Side-chain changes in a minibinder against a DNA binding protein

The surface covered by this 89-residue minibinder ran from the N-terminus of its target, a DNA binding protein, along an exposed strand edge and a short helix, to a patch of sheet where hydrophobic side chains lay between arginines. All structures and binding effects described here were computed, and none were measured.

Target sequence: MKVGDLFTRSDIETRPCVHCGAPAVALDAHRAMHFEVADNGARTAWPECFTIVRDRRKTLGTTAEVAA

Starting binder: SNNGEATLMVIGQIKKGDKRVIKILIDLKKDDKKLKELLTKLHKKELANLAKVKVKEMKGTKLILELTMKKEYVDEVMVMAVFIVFNNQ

A model of the two together, with the target as the first chain:
């Protein structure tokens, strides 16, 4: 995050995280953030990657990343 | 052209210990007072648990907000702030 950073509508387009598949947005060339709007309209953002194994959330130890 | 898509630009950042004060310029490309007021309300409401939101300027096509947050929340706050602008224009 730097002074002069400019955002447009295309910057909120989500793509699957390469690690966990959850929707994510690019923050810059190197970083991303998971982002989701739930069916009830709630907006959530989170940095860590998780997966579900037998109804249990399991951390992957990684953070959001989208392909270049 | 004045009828282009809205933009959001980071125009200031101040570090205060564990906190960050980030100033954003939202340029709607049109003079829409009701939209400026709606965006202000949404930023204050949706960011309430993460950041303090102050209006620094509301003139013409432009809305300037100042966001104060803990440094670990900067990325989350910025994603939400950008989304609020582009999901509501």
């Amino acid at each position: 995050m730097k002074v002069g950073d400019l955002f447009t509508r295309s910057d909120i387009e989500t793509r699957p995280c390469v690690h966990c598949g959850a929707p994510a947005v690019a923050l810059d060339a190197h970083r991303a953030m998971h982002f989701e709007v739930a069916d009830n309209g709630a907006r959530t953002a989170w940095p860590e990657c998780f997966t579900i194994v037998r109804d249990r959330r399991k951390t992957l130890g990684t953070t959001a990343e989208v392909a270049a | 052209s004045n009828n282009g898509e809205a933009t959001l630009m980071v125009i200031g950042q101040i570090k205060k210990g564990d906190k960050r004060v980030i100033k954003i310029l939202i340029d709607l490309k049109k003079d829409d007072k009701k939209l400026k007021e709606l965006l202000t309300k949404l930023h204050k409401k949706e960011l309430a648990n993460l950041a303090k939101v102050k209006v620094k300027e509301m003139k013409g096509t432009k809305l300037i907000l100042e966001l104060t947050m803990k440094k670990e929340y900067v990325d989350e706050v910025m994603v939400m702030a950008v989304f609020i602008v582009f999901n509501n224009q």

In the starting model, binder strand 1 paired with the target backbone at Gly4, Asp5 and Phe7. Binder helix 3 lay across target Phe7, Ile12, Leu27, Met33 and Phe35, with target Arg9, Arg31 and Arg43 around it. Each round changed the best design so far, called the baseline.

Round 1. The changes were p.Glu5Arg and p.Phe86Tyr. Binder Glu5, in a loop, had formed a salt bridge with target Arg9, while Phe86 on helix 3 had rested against target Phe7, Thr8, Arg9 and Ile12. The model estimated that the pair diminished binding, so neither was kept. The variant could not be placed reliably. Charge repulsion near target Arg9 or an awkwardly buried hydroxyl might have been responsible.

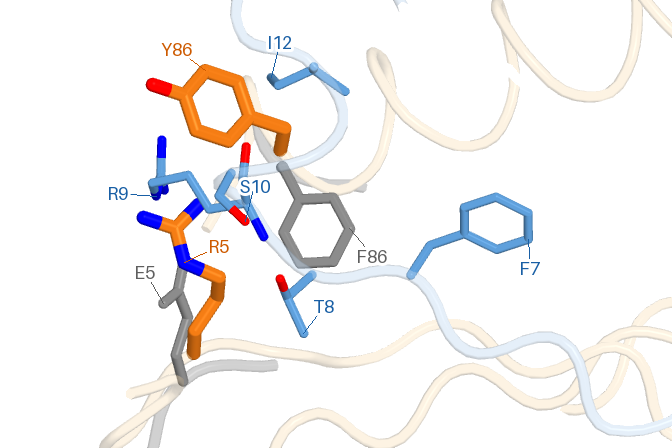
Binder p.Phe86Tyr and p.Glu5Arg overlaid on the earlier pose, with old side chains gray, new ones orange, and target Phe7, Thr8, Arg9, Ser10 and Ile12 blue. In every panel, a dashed line is a polar contact in that particular model; the text counts only contacts that most of the models share.

Round 2. On strand 1, p.Met9Arg replaced a methionine that had touched target Gly4 and Leu6. This variant was predicted to bind about as tightly as the baseline, which stayed in place. The arginine kept both contacts and hydrogen-bonded to the Gly4 backbone, while binder Val10 stopped packing against target Asp5. Its long aliphatic stem probably stood in for methionine.

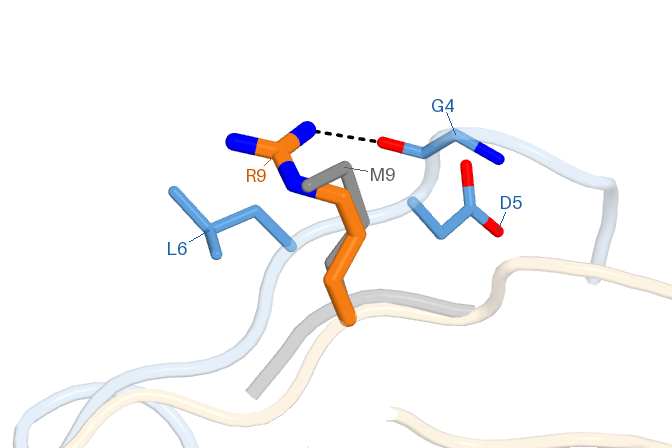
Binder p.Met9Arg beside target Gly4, Asp5 and Leu6.

Round 3. Here p.Glu5Asn removed the charge facing target Arg9, and p.Phe83Ile replaced a helix 3 ring that had covered target Ile12, Phe35, Val37 and Arg43. With both applied, binding was expected to weaken, and they were set aside. No dependable pose emerged. Both new side chains had less reach, a plausible cost, but their effects could not be separated.

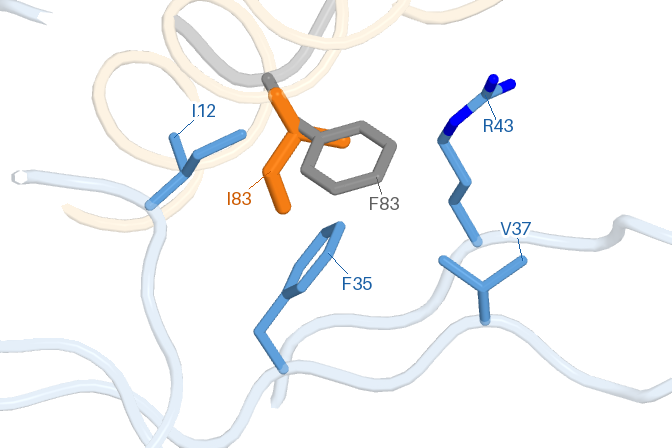
Binder p.Phe83Ile laid onto the earlier pose, among target Ile12, Phe35, Val37 and Arg43.

Round 4. The change p.Gln89Glu put an acid on the binder's last residue, which had only grazed target Arg9. The model estimated weaker binding, and the glutamine stayed. The variant's placement was uncertain, and so faint an original contact did not explain the loss, especially as an acid near an arginine would ordinarily look attractive.

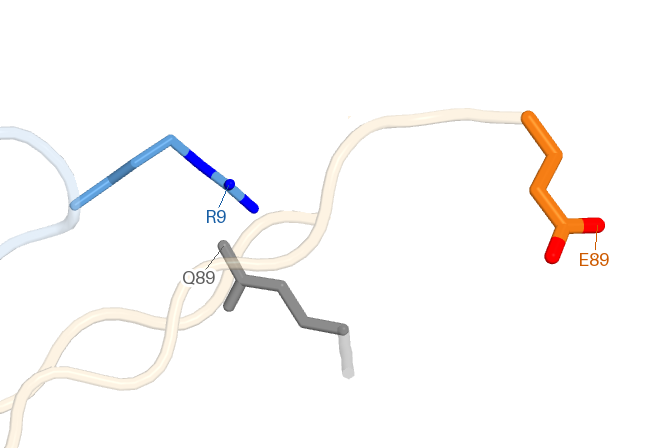
Binder p.Gln89Glu superimposed on the earlier pose near target Arg9.

Round 5. With p.Met9Asn, a short polar residue replaced the methionine lying against target Gly4 and Leu6. Predicted binding was about as tight as the baseline's, and the change was not adopted. Asparagine touched Leu6 and hydrogen-bonded to the target backbone at Gly4 and Asp5. Elsewhere, binder Glu5 gained a hydrogen bond to the target Arg9 backbone, and binder Phe83 lost touch with target Val37 and Arg43. These shifts may have cancelled out.

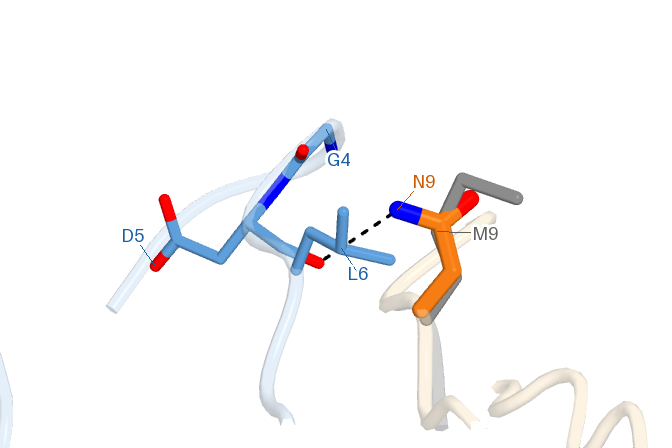
Binder p.Met9Asn with target Gly4, Asp5 and Leu6.

Round 6. Two aromatics went in together, p.Met9Tyr and p.Glu76Phe. Binder Met9 had contacted target Gly4 and Leu6, and Glu76 on helix 3 had leaned on target Met33 and Ala45. With these changes, the binder's hold was expected to loosen, so the baseline stood. The model gave no trustworthy arrangement of the complex. Either ring could have been too bulky for its site, but neither was tried alone.

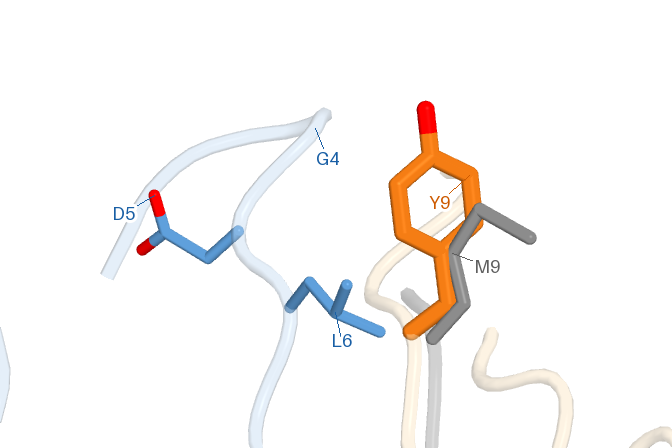
Binder p.Met9Tyr next to target Gly4, Asp5 and Leu6.

Round 7. On strand 1, p.Leu8Phe enlarged a residue that had met target Phe7 through both packing and backbone hydrogen bonding. The model estimated essentially no change in binding, and leucine was retained. Phenylalanine made the same contacts, which suggested that the backbone pairing mattered more here than the choice between these hydrophobic side chains.

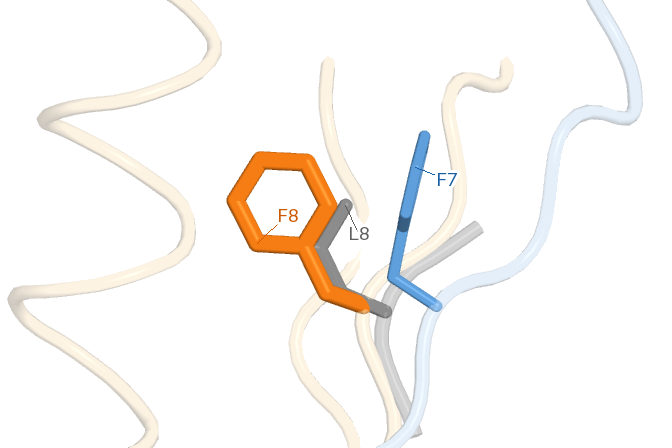
Binder p.Leu8Phe alongside target Phe7.

Round 8. The change p.Phe86Lys replaced the ring that had nestled among target Phe7, Thr8, Arg9 and Ile12, at a position whose backbone also hydrogen-bonded to Arg9. The variant was predicted to bind less tightly than the baseline and was dropped. It had no reliable pose. A flexible cation was probably a poor substitute for a broad nonpolar ring, particularly beside an arginine.

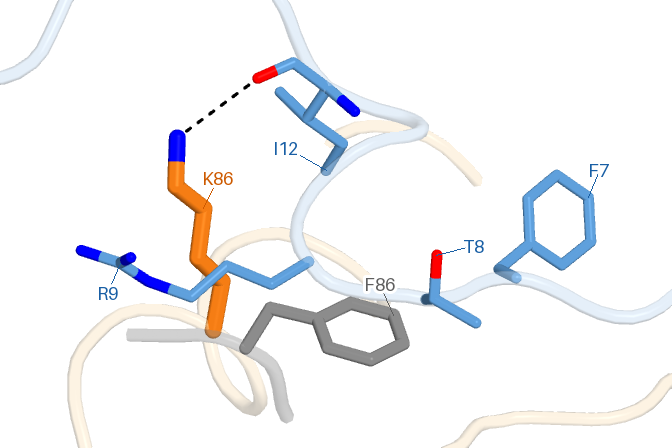
Binder p.Phe86Lys with target Phe7, Thr8, Arg9 and Ile12.

Round 9. On helix 3, p.Phe83Glu put an acid where the ring had touched target Ile12, Phe35, Val37 and Arg43. With it applied, binding was expected to strengthen, and this became the baseline. Glutamate gave up Val37 but still lay against Ile12, Phe35 and Arg43, and it formed a salt bridge with that arginine. Binder Ile84 also came into contact with target Arg43. The likely advantage was that glutamate's methylenes served the hydrophobic patch while its carboxylate answered the charge at the edge.

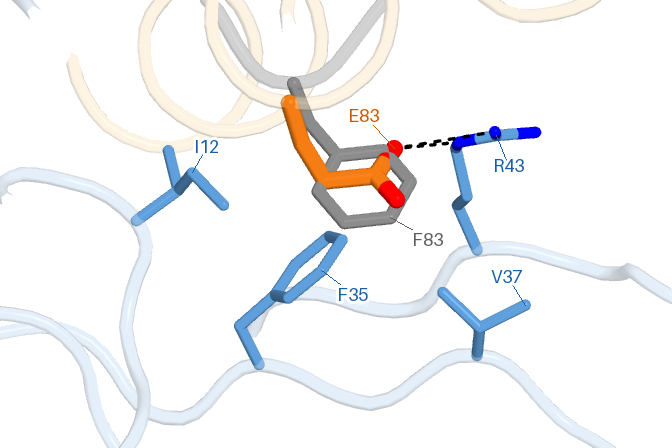
Binder p.Phe83Glu among target Ile12, Phe35, Val37 and Arg43.

Round 10. Strand 1 received p.Met9Arg and p.Gln13Ile. Binder Met9 had sat against target Gly4 and Leu6, and Gln13 had hydrogen-bonded to the backbone of target Met1. The model estimated that the pair boosted binding, and both were carried forward. The arginine again added a hydrogen bond to the Gly4 backbone. The isoleucine covered target Met1, Lys2 and Val3, taking over the latter two from binder Val10. Since p.Met9Arg alone had been neutral, isoleucine's packing seemed the likelier cause, though it was never tested separately.

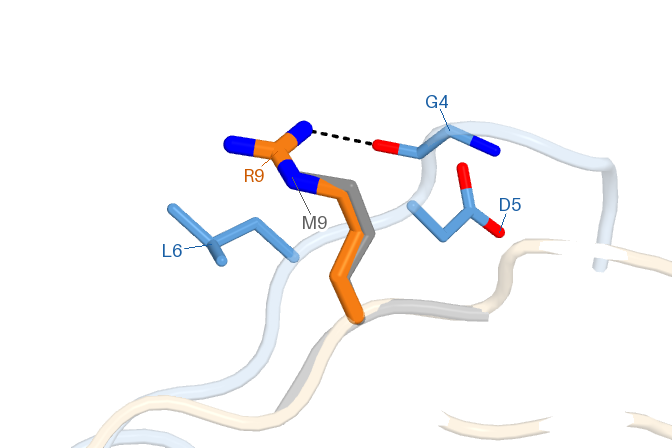
Binder p.Met9Arg facing target Gly4, Asp5 and Leu6.

Round 11. Helix 3 received p.Asp75Tyr and p.Val79Ala. Binder Asp75 had touched target Leu27 and formed a salt bridge with Arg31, while Val79 had sat against target Val25, Met33 and Phe35. This variant was predicted to bind far less tightly than the baseline and was discarded. The model could not settle on its placement. Removing a charge pair and shrinking a central hydrophobic side chain could each have hurt, in unknown proportions.

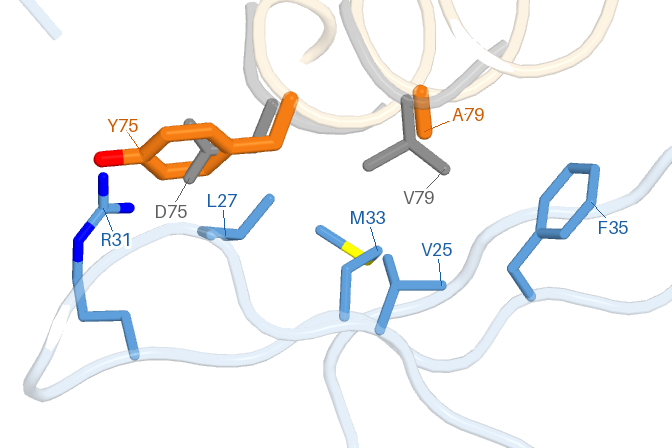
Binder p.Asp75Tyr and p.Val79Ala overlaid on the earlier pose, with target Val25, Leu27, Arg31, Met33 and Phe35.

Round 12. The changes were p.Ile22Arg, on strand 2, and p.Glu83Asp. Binder Ile22 had touched target Met1, and Glu83 had reached past target Ile12 and Phe35 to pair with Arg43. With both applied, binding was expected to weaken sharply, and the baseline was unchanged. No reliable contacts could be read. Aspartate, one methylene shorter, may have failed to span the site, or arginine may have disturbed the packing around target Met1.

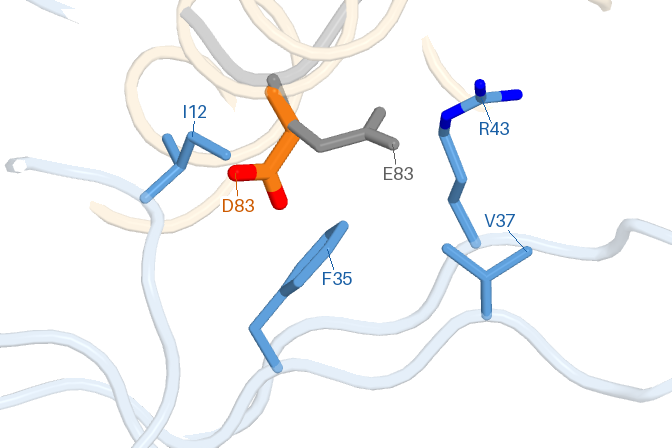
Binder p.Glu83Asp laid onto the earlier pose, with target Ile12, Phe35, Val37 and Arg43.

Round 13. Two glutamates were shortened by p.Glu5Asn and p.Glu76Asp. The first had paired with target Arg9, and the second had lain against target Met33 and Ala45. The model estimated a large loss of binding, so neither change survived. The pose was too uncertain to interpret. Aspartate's shorter reach and lower helix propensity were possible causes, but p.Glu5Asn had also been part of the losing pair in round 3.

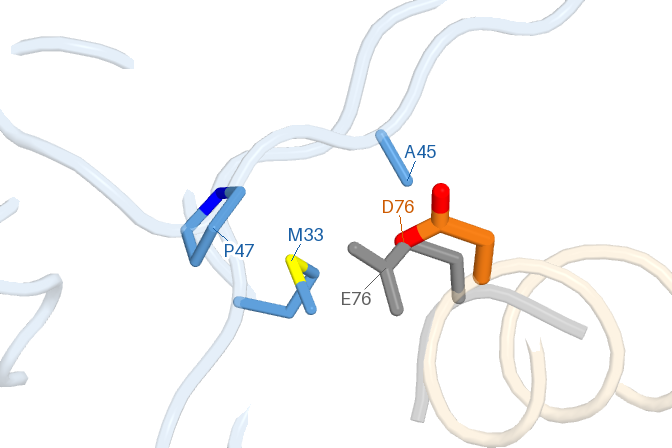
Binder p.Glu76Asp near target Met33, Ala45 and Pro47.

Round 14. With p.Glu76Met, a nonpolar side chain replaced the acid resting on target Met33 and Ala45. Predicted binding was less tight than the baseline's, and glutamate stayed. Methionine kept both contacts. Binder Val10 regained target Asp5, and binder Glu46 picked up target Ala42 and the Arg43 backbone, but binder Glu5 lost its packing and salt bridge with target Arg9. The local contacts did not explain the decline, and the role of these distant shifts was unclear.

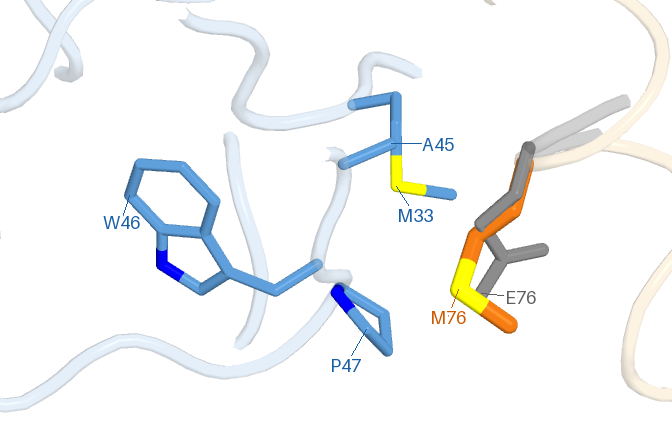
Binder p.Glu76Met with target Met33, Ala45, Trp46 and Pro47.

Round 15. On helix 3, p.Val82Lys replaced a valine that had contacted target Phe7 and Ile12. With lysine there, binding was expected to strengthen, and the change joined the baseline. Lysine kept both contacts without forming a salt bridge. Binder Asn87 gained a hydrogen bond to target Arg9, binder Glu5 traded its packing and salt bridge with that arginine for a hydrogen bond to its backbone, and binder Leu8 stopped packing against target Phe7. Lysine may have suited the helix better than branched valine while its stem supplied the packing.

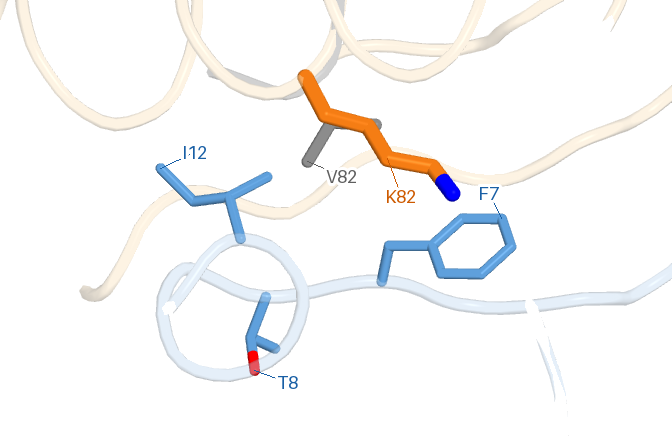
Binder p.Val82Lys beside target Phe7, Thr8 and Ile12.

Round 16. The change p.Glu83Thr replaced the acid that now touched target Ile12, Phe35, Val37 and Arg43 and formed a salt bridge with the last. The model estimated that binding was greatly diminished, so glutamate was kept. Threonine reached only Ile12 and Phe35, and binder Asn87 lost its hydrogen bond to target Arg9. This supported the inference that position 83 benefited from both length and negative charge.

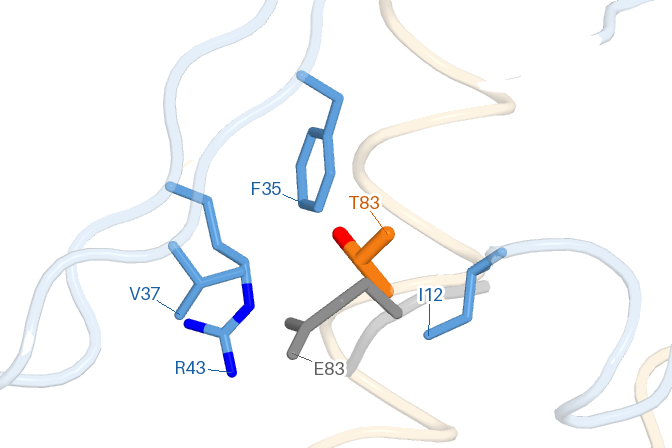
Binder p.Glu83Thr among target Ile12, Phe35, Val37 and Arg43.

The best design overall came from round 15 and carried p.Met9Arg, p.Gln13Ile, p.Val82Lys and p.Phe83Glu. It ranked far above the start in predicted binding, with a confidently modelled interface.

Final binder: SNNGEATLRVIGIIKKGDKRVIKILIDLKKDDKKLKELLTKLHKKELANLAKVKVKEMKGTKLILELTMKKEYVDEVMVMAKEIVFNNQ

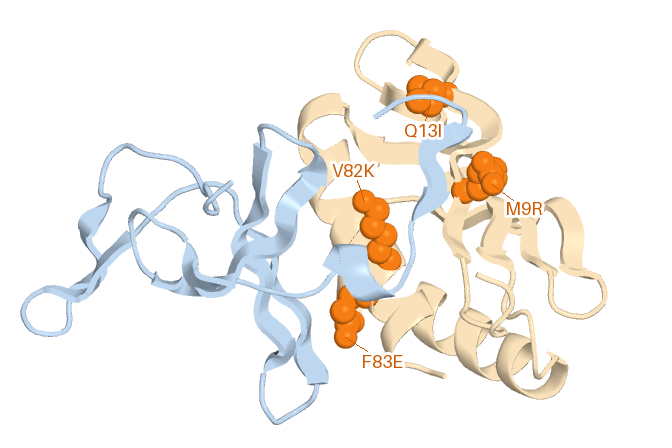
The whole final complex, with the target pale blue, the binder pale orange, and side chains that differ from the start as orange spheres.

Along the target's strand edge, the predictions favored backbone pairing through binder positions 8 and 10, with some freedom in the side chains. Leucine or phenylalanine served at 8, and methionine, arginine or asparagine at 9. Hydrophobic binder residues Val10, Ile13, Ile22 and Met78 gathered around target Met1.

On helix 3, the clearest predicted preference was glutamate at 83, reaching across the hydrophobic patch to target Arg43. The models also favored lysine over valine at 82, phenylalanine over lysine at 86, and glutamate over methionine at 76. Binder Asp75, paired with target Arg31, and binder Val79 looked worth preserving, although they were only changed together. The salt bridge from binder Glu5 appeared dispensable, since the best design lacked it. The predictions argued against a short side chain at 83 and an acid at 89, and, on the weaker evidence of paired changes, against new aromatics at 9, 75 or 76.